# Shaping a minibinder for a spider glutathione transferase

The target is a glutathione transferase from Araneidae.

Target sequence: MPKPLLGYWGIRGIAEPIRYLLHYKKIDFDEKRYIHGTEEWWNVKPTLGLDFPNLPYFIDGDITLTQSIAIMRYLGNKYGLEGKNEPQKLRVFMAEQQSVDFRAKFRAFAMVDGSESGKEEFFKGVQPMFKQWEKFLGDRKHLAGDDITYVDFMFYENLDFYRLLHATILDEYPILKAFHIRIRKLPELQEYLNSPKFRKWPIISPFAKFGGKGQEPKHA

Starting binder sequence: MLNRERLLEMFEEIMGTFDPGFARFARRYVRRHYHHHHHLFSLDEIEKIFHPTLRSYLKYKKRR

Co-folded model of the target and the binder:
Amino acid sequence: MPKPLLGYWGIRGIAEPIRYLLHYKKIDFDEKRYIHGTEEWWNVKPTLGLDFPNLPYFIDGDITLTQSIAIMRYLGNKYGLEGKNEPQKLRVFMAEQQSVDFRAKFRAFAMVDGSESGKEEFFKGVQPMFKQWEKFLGDRKHLAGDDITYVDFMFYENLDFYRLLHATILDEYPILKAFHIRIRKLPELQEYLNSPKFRKWPIISPFAKFGGKGQEPKHA
Amino acid sequence: MLNRERLLEMFEEIMGTFDPGFARFARRYVRRHYHHHHHLFSLDEIEKIFHPTLRSYLKYKKRR
């Protein structure tokens, strides 16, 4: 069987949770990291047999996928990270969709404002979301309960983006801080996270006001 | 280097899931203000087009 292929930009973006999952399961895979502003992606895009051509894409033997969440759902099912019973699966479904909203709030600020002066109002505005997440996680180790699922990698990445924007944000939310540390310290991820394959920065589009061009913050 | 149509595809990929209305606005705005459809744009030039286009879109969106 040929190795799976993940294609994306050379950023964390919406593909990093896929990378976390693959490394967590120790899947041997190839990766294409396209460079913004070059022709390579657009030249290759129509040639890959993708039904809905886009980045990220995932090719696994005869299976071709686009949409980052479709890819995460596929991998979650394939590798047993989708929840073991209906209660867990319902939590996975809710967390997946809430993670999309949570990421969207970050992206809106990072793309348009990203300034130090804008952060105070932004974080005041997202405070209800942080409180809801803390209540949702509660005393559970993972979003679905005791078992890790693909949404934990999505939520970790979201929390890490917010932490990069505001160094001490998680200090205000001890349950979320503990979750972030728990995922960051997973033994299965240490080789990847400490390797040059993990690129801490950029985290989103090079055109972003925060998280694109420029230097990562010291607390990265 | 990208031509105008590739630039617009890049805008859509950057903003599409975030704000789908931006892509439609950007096609009209960029085509009206940047008539050189055969010109090849560097990444820096694309960024210099992106931000004014986004600012114009946000003003348009607020009027609604």

All structures and binding effects here are computed rather than measured, so they may be mistaken.

## Helix 1 and the target's aromatic residues

The first candidate makes two swaps in the starting design, our initial reference: R6->K in helix 1 and L43->K in helix 3. Binder R6 lies against target W42, and L43 against target H36 and F207. Predicted binding is reduced. No reliable bound arrangement emerges, so new contacts cannot be read. A charge may be unwelcome where leucine met aromatic rings, but either swap could be responsible.

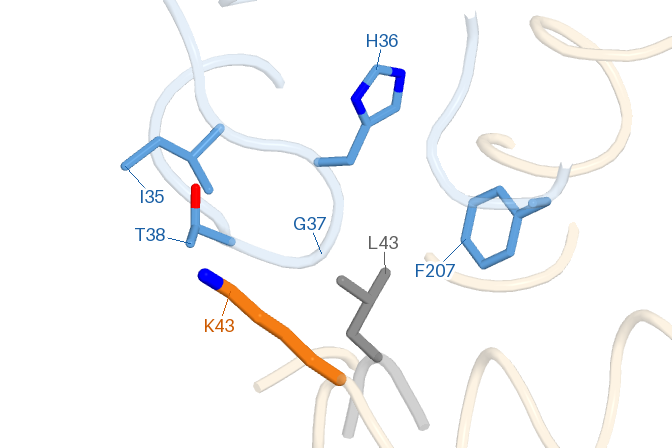
L43->K near target H36, G37 and F207, with the old side chain in gray, the new one in orange and target residues in blue. Only one of the repeated predictions is pictured each time, with dashes for its possible hydrogen bonds; the text counts only contacts that most of the models share.

The swap E13->D shortens a helix 1 side chain that hydrogen bonds to target W41 and forms a salt bridge with target K45. Predicted binding is essentially unchanged, and the reference stays. D13 hydrogen bonds to target W9 instead, which may compensate for the partners it gives up.

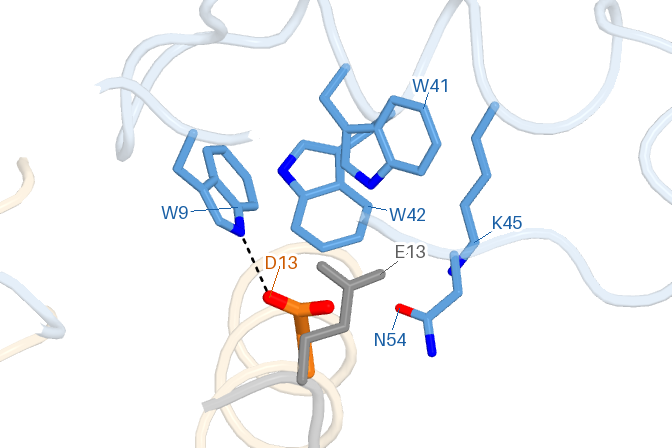
E13->D with target W9, W41, W42 and K45.

Binder M10 sits among the rings of target H36, W42 and F207, and M10->W puts another ring there. The predicted effect is negative, and the binder's placement becomes uncertain. A rigid indole is probably too bulky for a space that flexible methionine can fit.

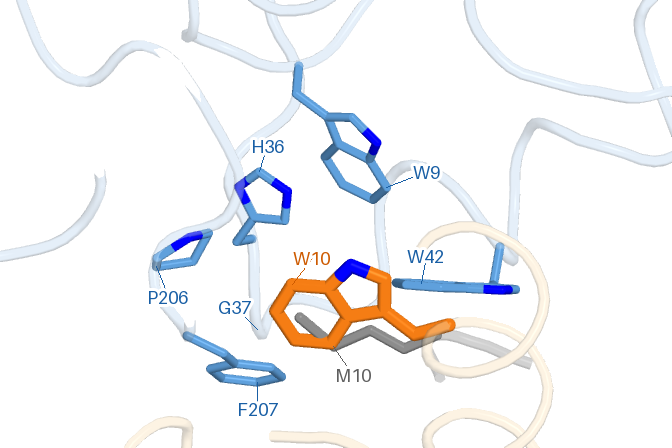
M10->W among target W9, H36, W42 and F207.

The next candidate pairs M10->L with E13->D, altering both the methionine in that aromatic cluster and the glutamate that reaches target W41 and K45. Their predicted effect is about neutral, and neither is adopted here. L10 meets target W9, W42 and F207, while D13 only grazes target W9 and N54. Leucine seems to preserve enough nonpolar contact to stand in for methionine.

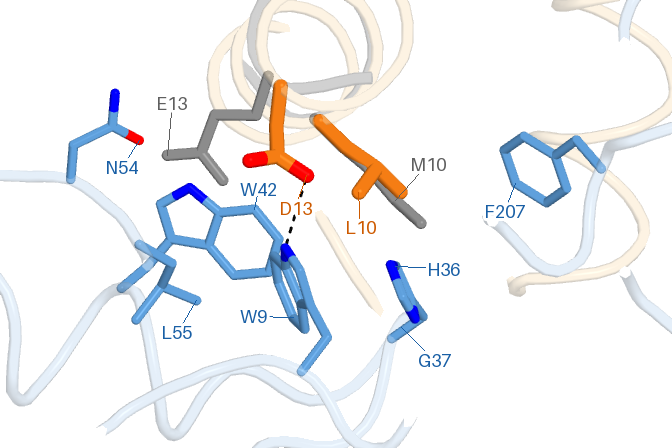
M10->L and E13->D with target W9, W42, N54 and F207.

Taken alone, M10->L replaces the side chain touching target H36, W42 and F207 with a branched one of similar size. This leaves predicted binding about unchanged, so the reference keeps methionine. L10 trades H36 for target W9, binder F11 gains contact with target F207, and binder L43 with target P206. The site apparently accepts either medium-sized hydrophobic residue, and added contacts need not bring an advantage.

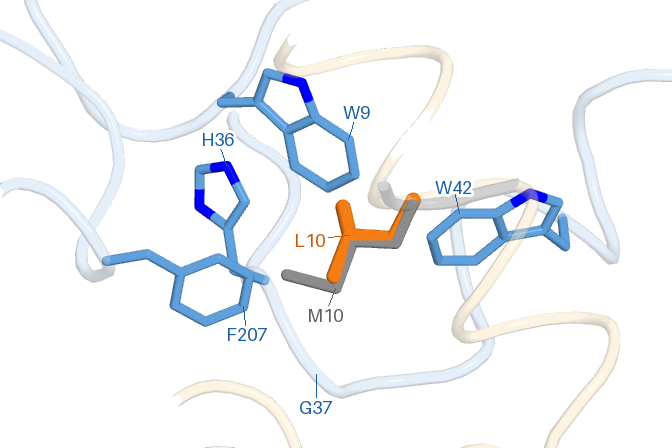
M10->L beside target W9, H36, W42 and F207.

Another candidate combines E9->Q with E13->D. Binder E9 rests against target W42, one helical turn from the E13 links to target W41 and K45. Predicted binding is improved, and this becomes the reference. Q9 stays on W42, while D13 touches target W9 and hydrogen bonds to W42. Binder M10 gains target G37, and binder M1 and L2 release their contacts around target G37 and E39. Since E13->D alone is neutral, removing the charge beside W42 plausibly helps, either by itself or together with D13.

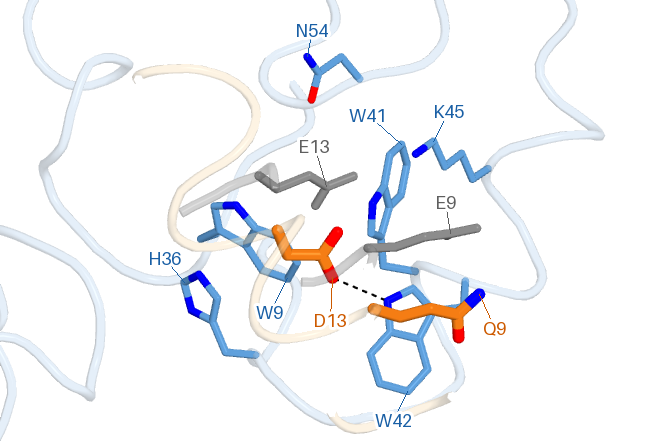
E9->Q and E13->D with target W9, W41, W42 and K45.

## Helix 3 and the target's F207 loop

The swaps E47->D and H51->N shorten two helix 3 residues. Binder E47 leans on target F207 and forms a salt bridge with target K213, while H51 hydrogen bonds to the F207 backbone and touches target K209. The predicted effect is strongly negative, with no dependable pose to inspect. The shorter side chains may fail to reach the loop, although their separate roles are unknown.

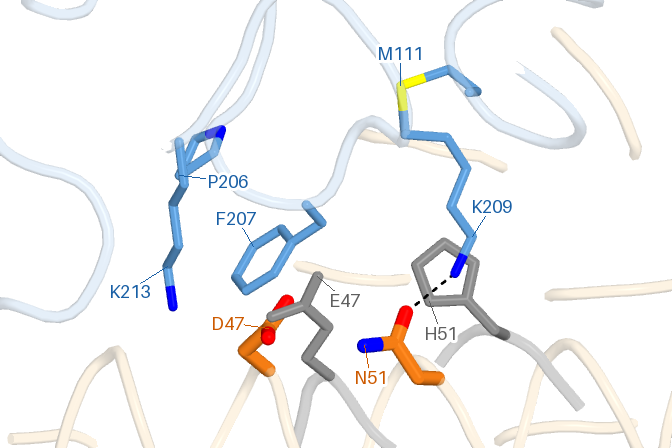
E47->D and H51->N near target F207, K209 and K213.

## The binder's N-terminus and helix 1

In the binder's opening loop, N3->S changes a residue with no lasting target contact. Predicted binding is greatly reduced. S3 only brushes target E39, but binder M1 and L2 return to target G37 and E39. Meanwhile L2 leaves target W42, M10 leaves G37, and D13 loses its hydrogen bond to W42. N3 may act indirectly, by influencing how the start of helix 1 is seated.

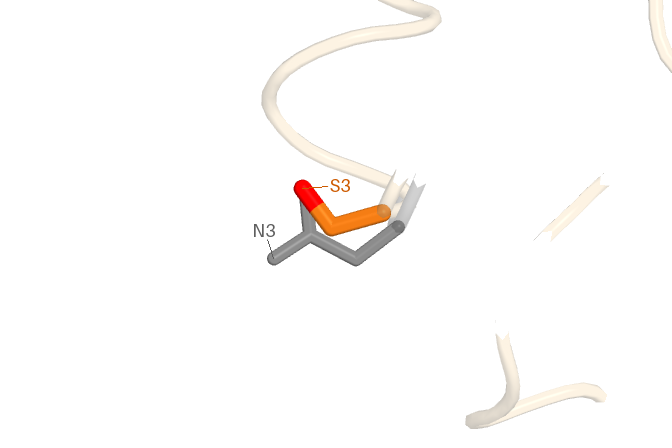
N3->S, with the old binder laid onto the new pose and no target residue close enough to draw.

Next come R6->F and I14->D. In the reference, binder R6 forms a salt bridge with target E39 and lies along target W42. Binder I14 touches target S205 and F207, and its backbone hydrogen bonds to target R107. Together the swaps have a large negative predicted effect. F6 contacts target E39, W42 and N43 but cannot pair charges, and D14 retains only the backbone bond. Losing the salt bridge, the nonpolar cover on F207, or both could explain the result.

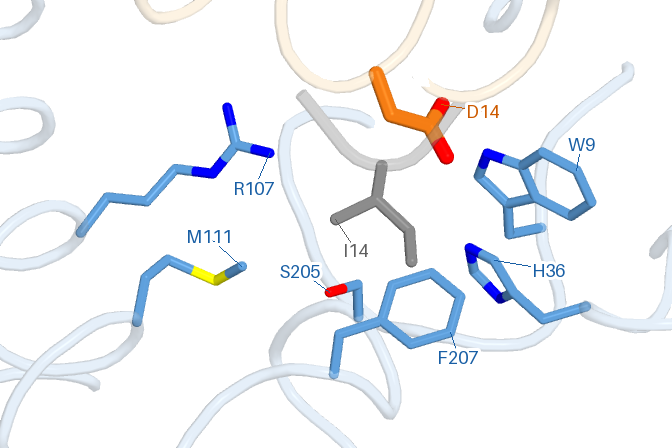
Binder I14->D with target R107, S205 and F207.

With R6->M, only the arginine that engages target E39 and W42 changes. Predicted binding is sharply reduced. M6 still touches both residues, but the salt bridge is gone, and binder D13 loses its contacts with target W9 and W42. A long side chain seems insufficient here: arginine's charged tip probably helps position the helix.

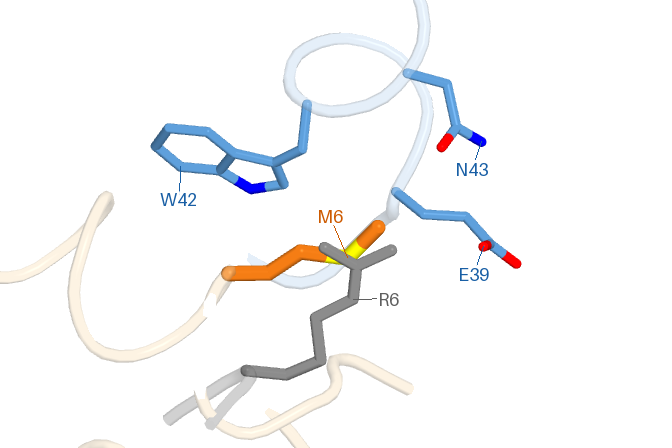
R6->M beside target E39, W42 and N43.

## Both helices around target F207

The candidate with I14->G and D44->A removes the binder side chain that meets target S205 and F207, and trims a helix 3 aspartate with no stable target partner in the reference. The predicted effect is strongly negative, and no trustworthy pose results. Glycine gives up nonpolar contact and tends to destabilize helices, making it the likelier cause, though it is not tested alone.

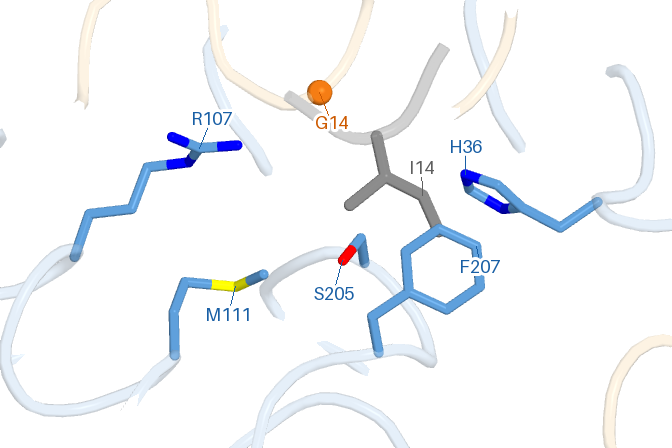
Binder I14->G near target R107, M111, S205 and F207.

Now consider M10->S with H51->W. Binder M10 contacts target H36, G37 and F207, while H51 engages the target's F207 backbone and K209. Predicted binding is much reduced, and the binder cannot be placed with confidence. Serine may leave the aromatic cluster underfilled, and tryptophan may not reproduce histidine's hydrogen bond geometry. The two effects cannot be separated.

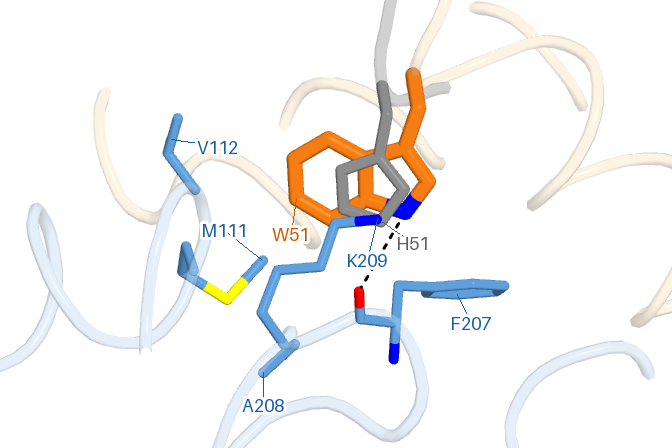
H51->W with target M111, V112, F207 and K209.

The swap I46->V takes one carbon from a helix 3 residue lying against target F207. Its predicted effect is positive, and V46 joins Q9 and D13 in the reference. Valine still touches F207, so the contacts do not explain the gain. Perhaps a smaller side chain lets the helix settle more comfortably against the ring.

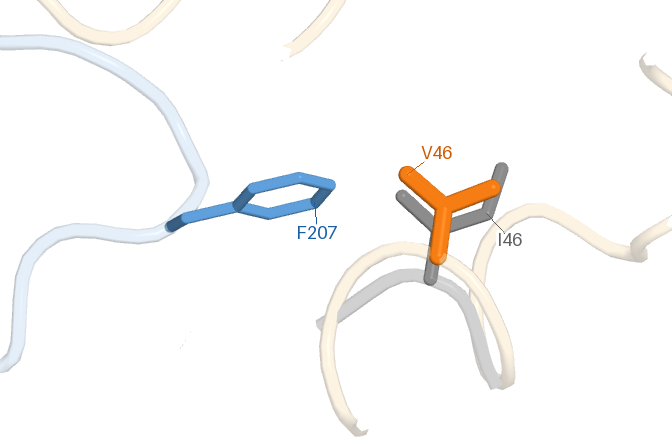
I46->V beside target F207.

## The surface around target R107 and M111

The swaps Q9->D and M15->E add two acids to helix 1, where Q9 rests on target W42 and M15 just reaches target R107. Predicted binding is greatly reduced. Yet D9 still touches W42, and E15 forms salt bridges with target R103 and R107, hydrogen bonds involving target Y8 and S205, and a contact with target I204. Elsewhere, binder I14 loses its backbone bond to R107, and D13 shifts from target W9 toward W41 and K45. Burying E15 may cost more than its new bonds repay, or restoring a charge at position 9 may hurt.

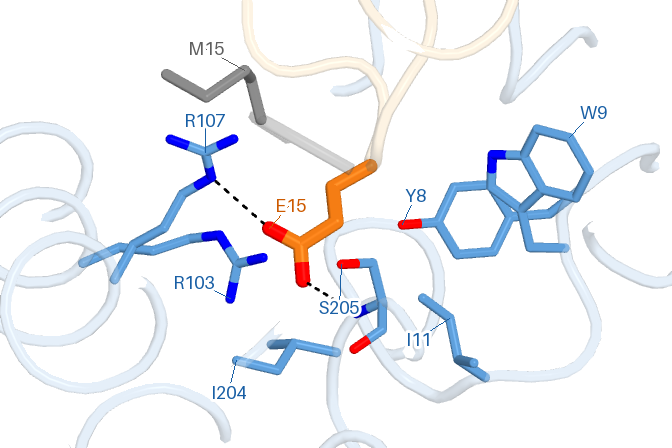
M15->E with target Y8, R103, R107 and S205, the old binder laid onto the new pose.

In helix 3, F50->I replaces a ring that spans target M111 and F207. The swap has a strongly negative predicted effect. I50 reaches only F207, while binder L54 takes up M111 and L58 meets target V112. Binder R55 also comes close to target K209, another positive charge. The loss of the broad ring and this repulsion may both contribute.

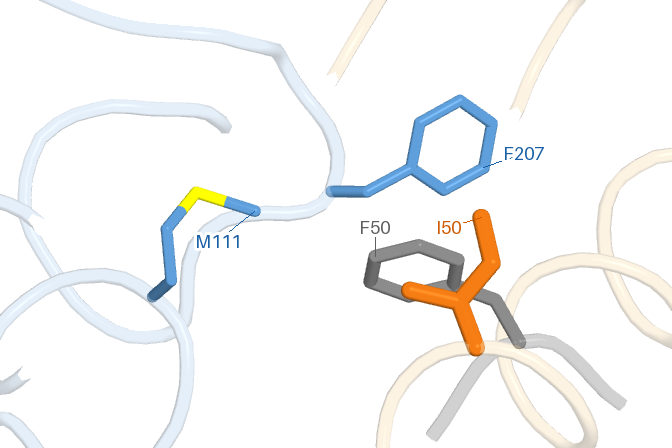
F50->I with target M111 and F207.

## The binder's loops and nearby helix 3 positions

The next candidate carries T17->N and V46->A. Binder T17, in the loop after helix 1, has no persistent target contact, and V46 touches target F207. Predicted binding is improved, and both swaps enter the reference. N17 hydrogen bonds to target N54 and the backbone of target L55, while A46 keeps the F207 contact. The amide plausibly adds a polar anchor, but shrinking position 46 has helped before, so neither swap can take sole credit.

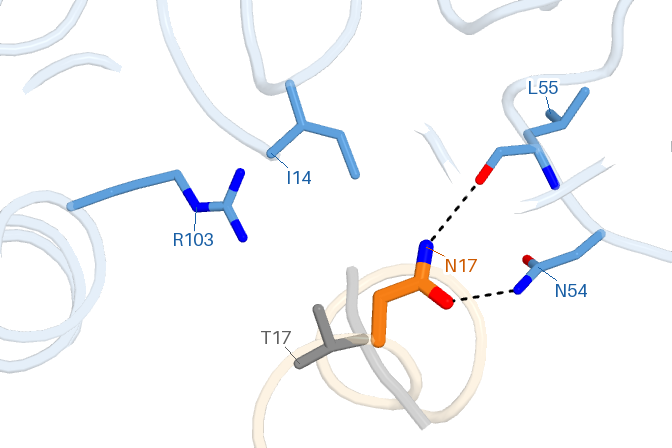
T17->N with target I14, N54, L55 and R103.

The pair L40->K and L43->M alters a binder loop residue without a regular target partner and a helix 3 residue that skims target F207. Predicted binding is effectively unchanged, so the reference stands. K40 finds no steady partner either, and M43 makes only glancing contact with target G37 and F207. Both positions appear peripheral in this pose.

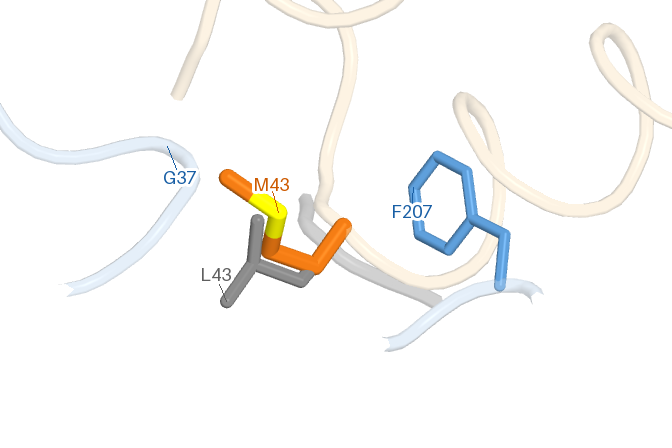
L43->M near target G37 and F207.

## What this target wants from a binder

The best design overall carries E9->Q, E13->D, T17->N and I46->A, the last reached by way of valine. Its predicted binding is greatly improved over the start, and its interface is modelled with confidence.

Final binder sequence: MLNRERLLQMFEDIMGNFDPGFARFARRYVRRHYHHHHHLFSLDEAEKIFHPTLRSYLKYKKRR

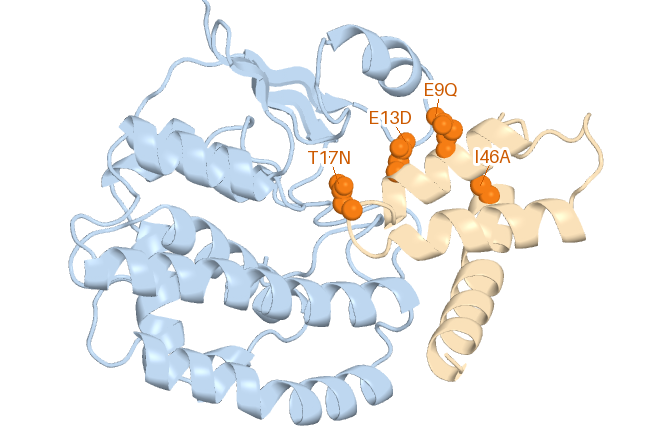
The whole final complex, with the target in pale blue, the binder in pale orange and side chains that differ from the start as orange spheres.

The predictions favor a largely nonpolar collar around target F207, built from binder M10, F11, I14, A46 and F50. Position 10 suits a medium hydrophobic residue, methionine or leucine. Position 46 does better with something smaller than isoleucine, whereas position 50 prefers a phenylalanine that also reaches target M111. Binder E47 and H51 secure the same target loop through a salt bridge to K213 and a hydrogen bond to the F207 backbone, though they are only ever changed in paired swaps.

Around target W42, the favored binder has arginine at position 6 to pair with target E39, neutral glutamine at 9, and aspartate at 13 to accept a hydrogen bond from W42. It keeps N3, despite that residue's lack of direct contact. In the loop after helix 1, N17 offers hydrogen bonds to target N54 and L55, and F18 lies against target I14 and R107.

The predictions argue against tryptophan at binder position 10, methionine at 6, serine at 3 and isoleucine at 50. Less certainly, because the evidence comes from paired swaps, they discourage stripping away the hydrophobic side chains at 10 and 14, shortening 47 and 51, and introducing acids at 9, 14 or 15. New contacts alone are a poor guide, since even added salt bridges can accompany a large loss in predicted binding.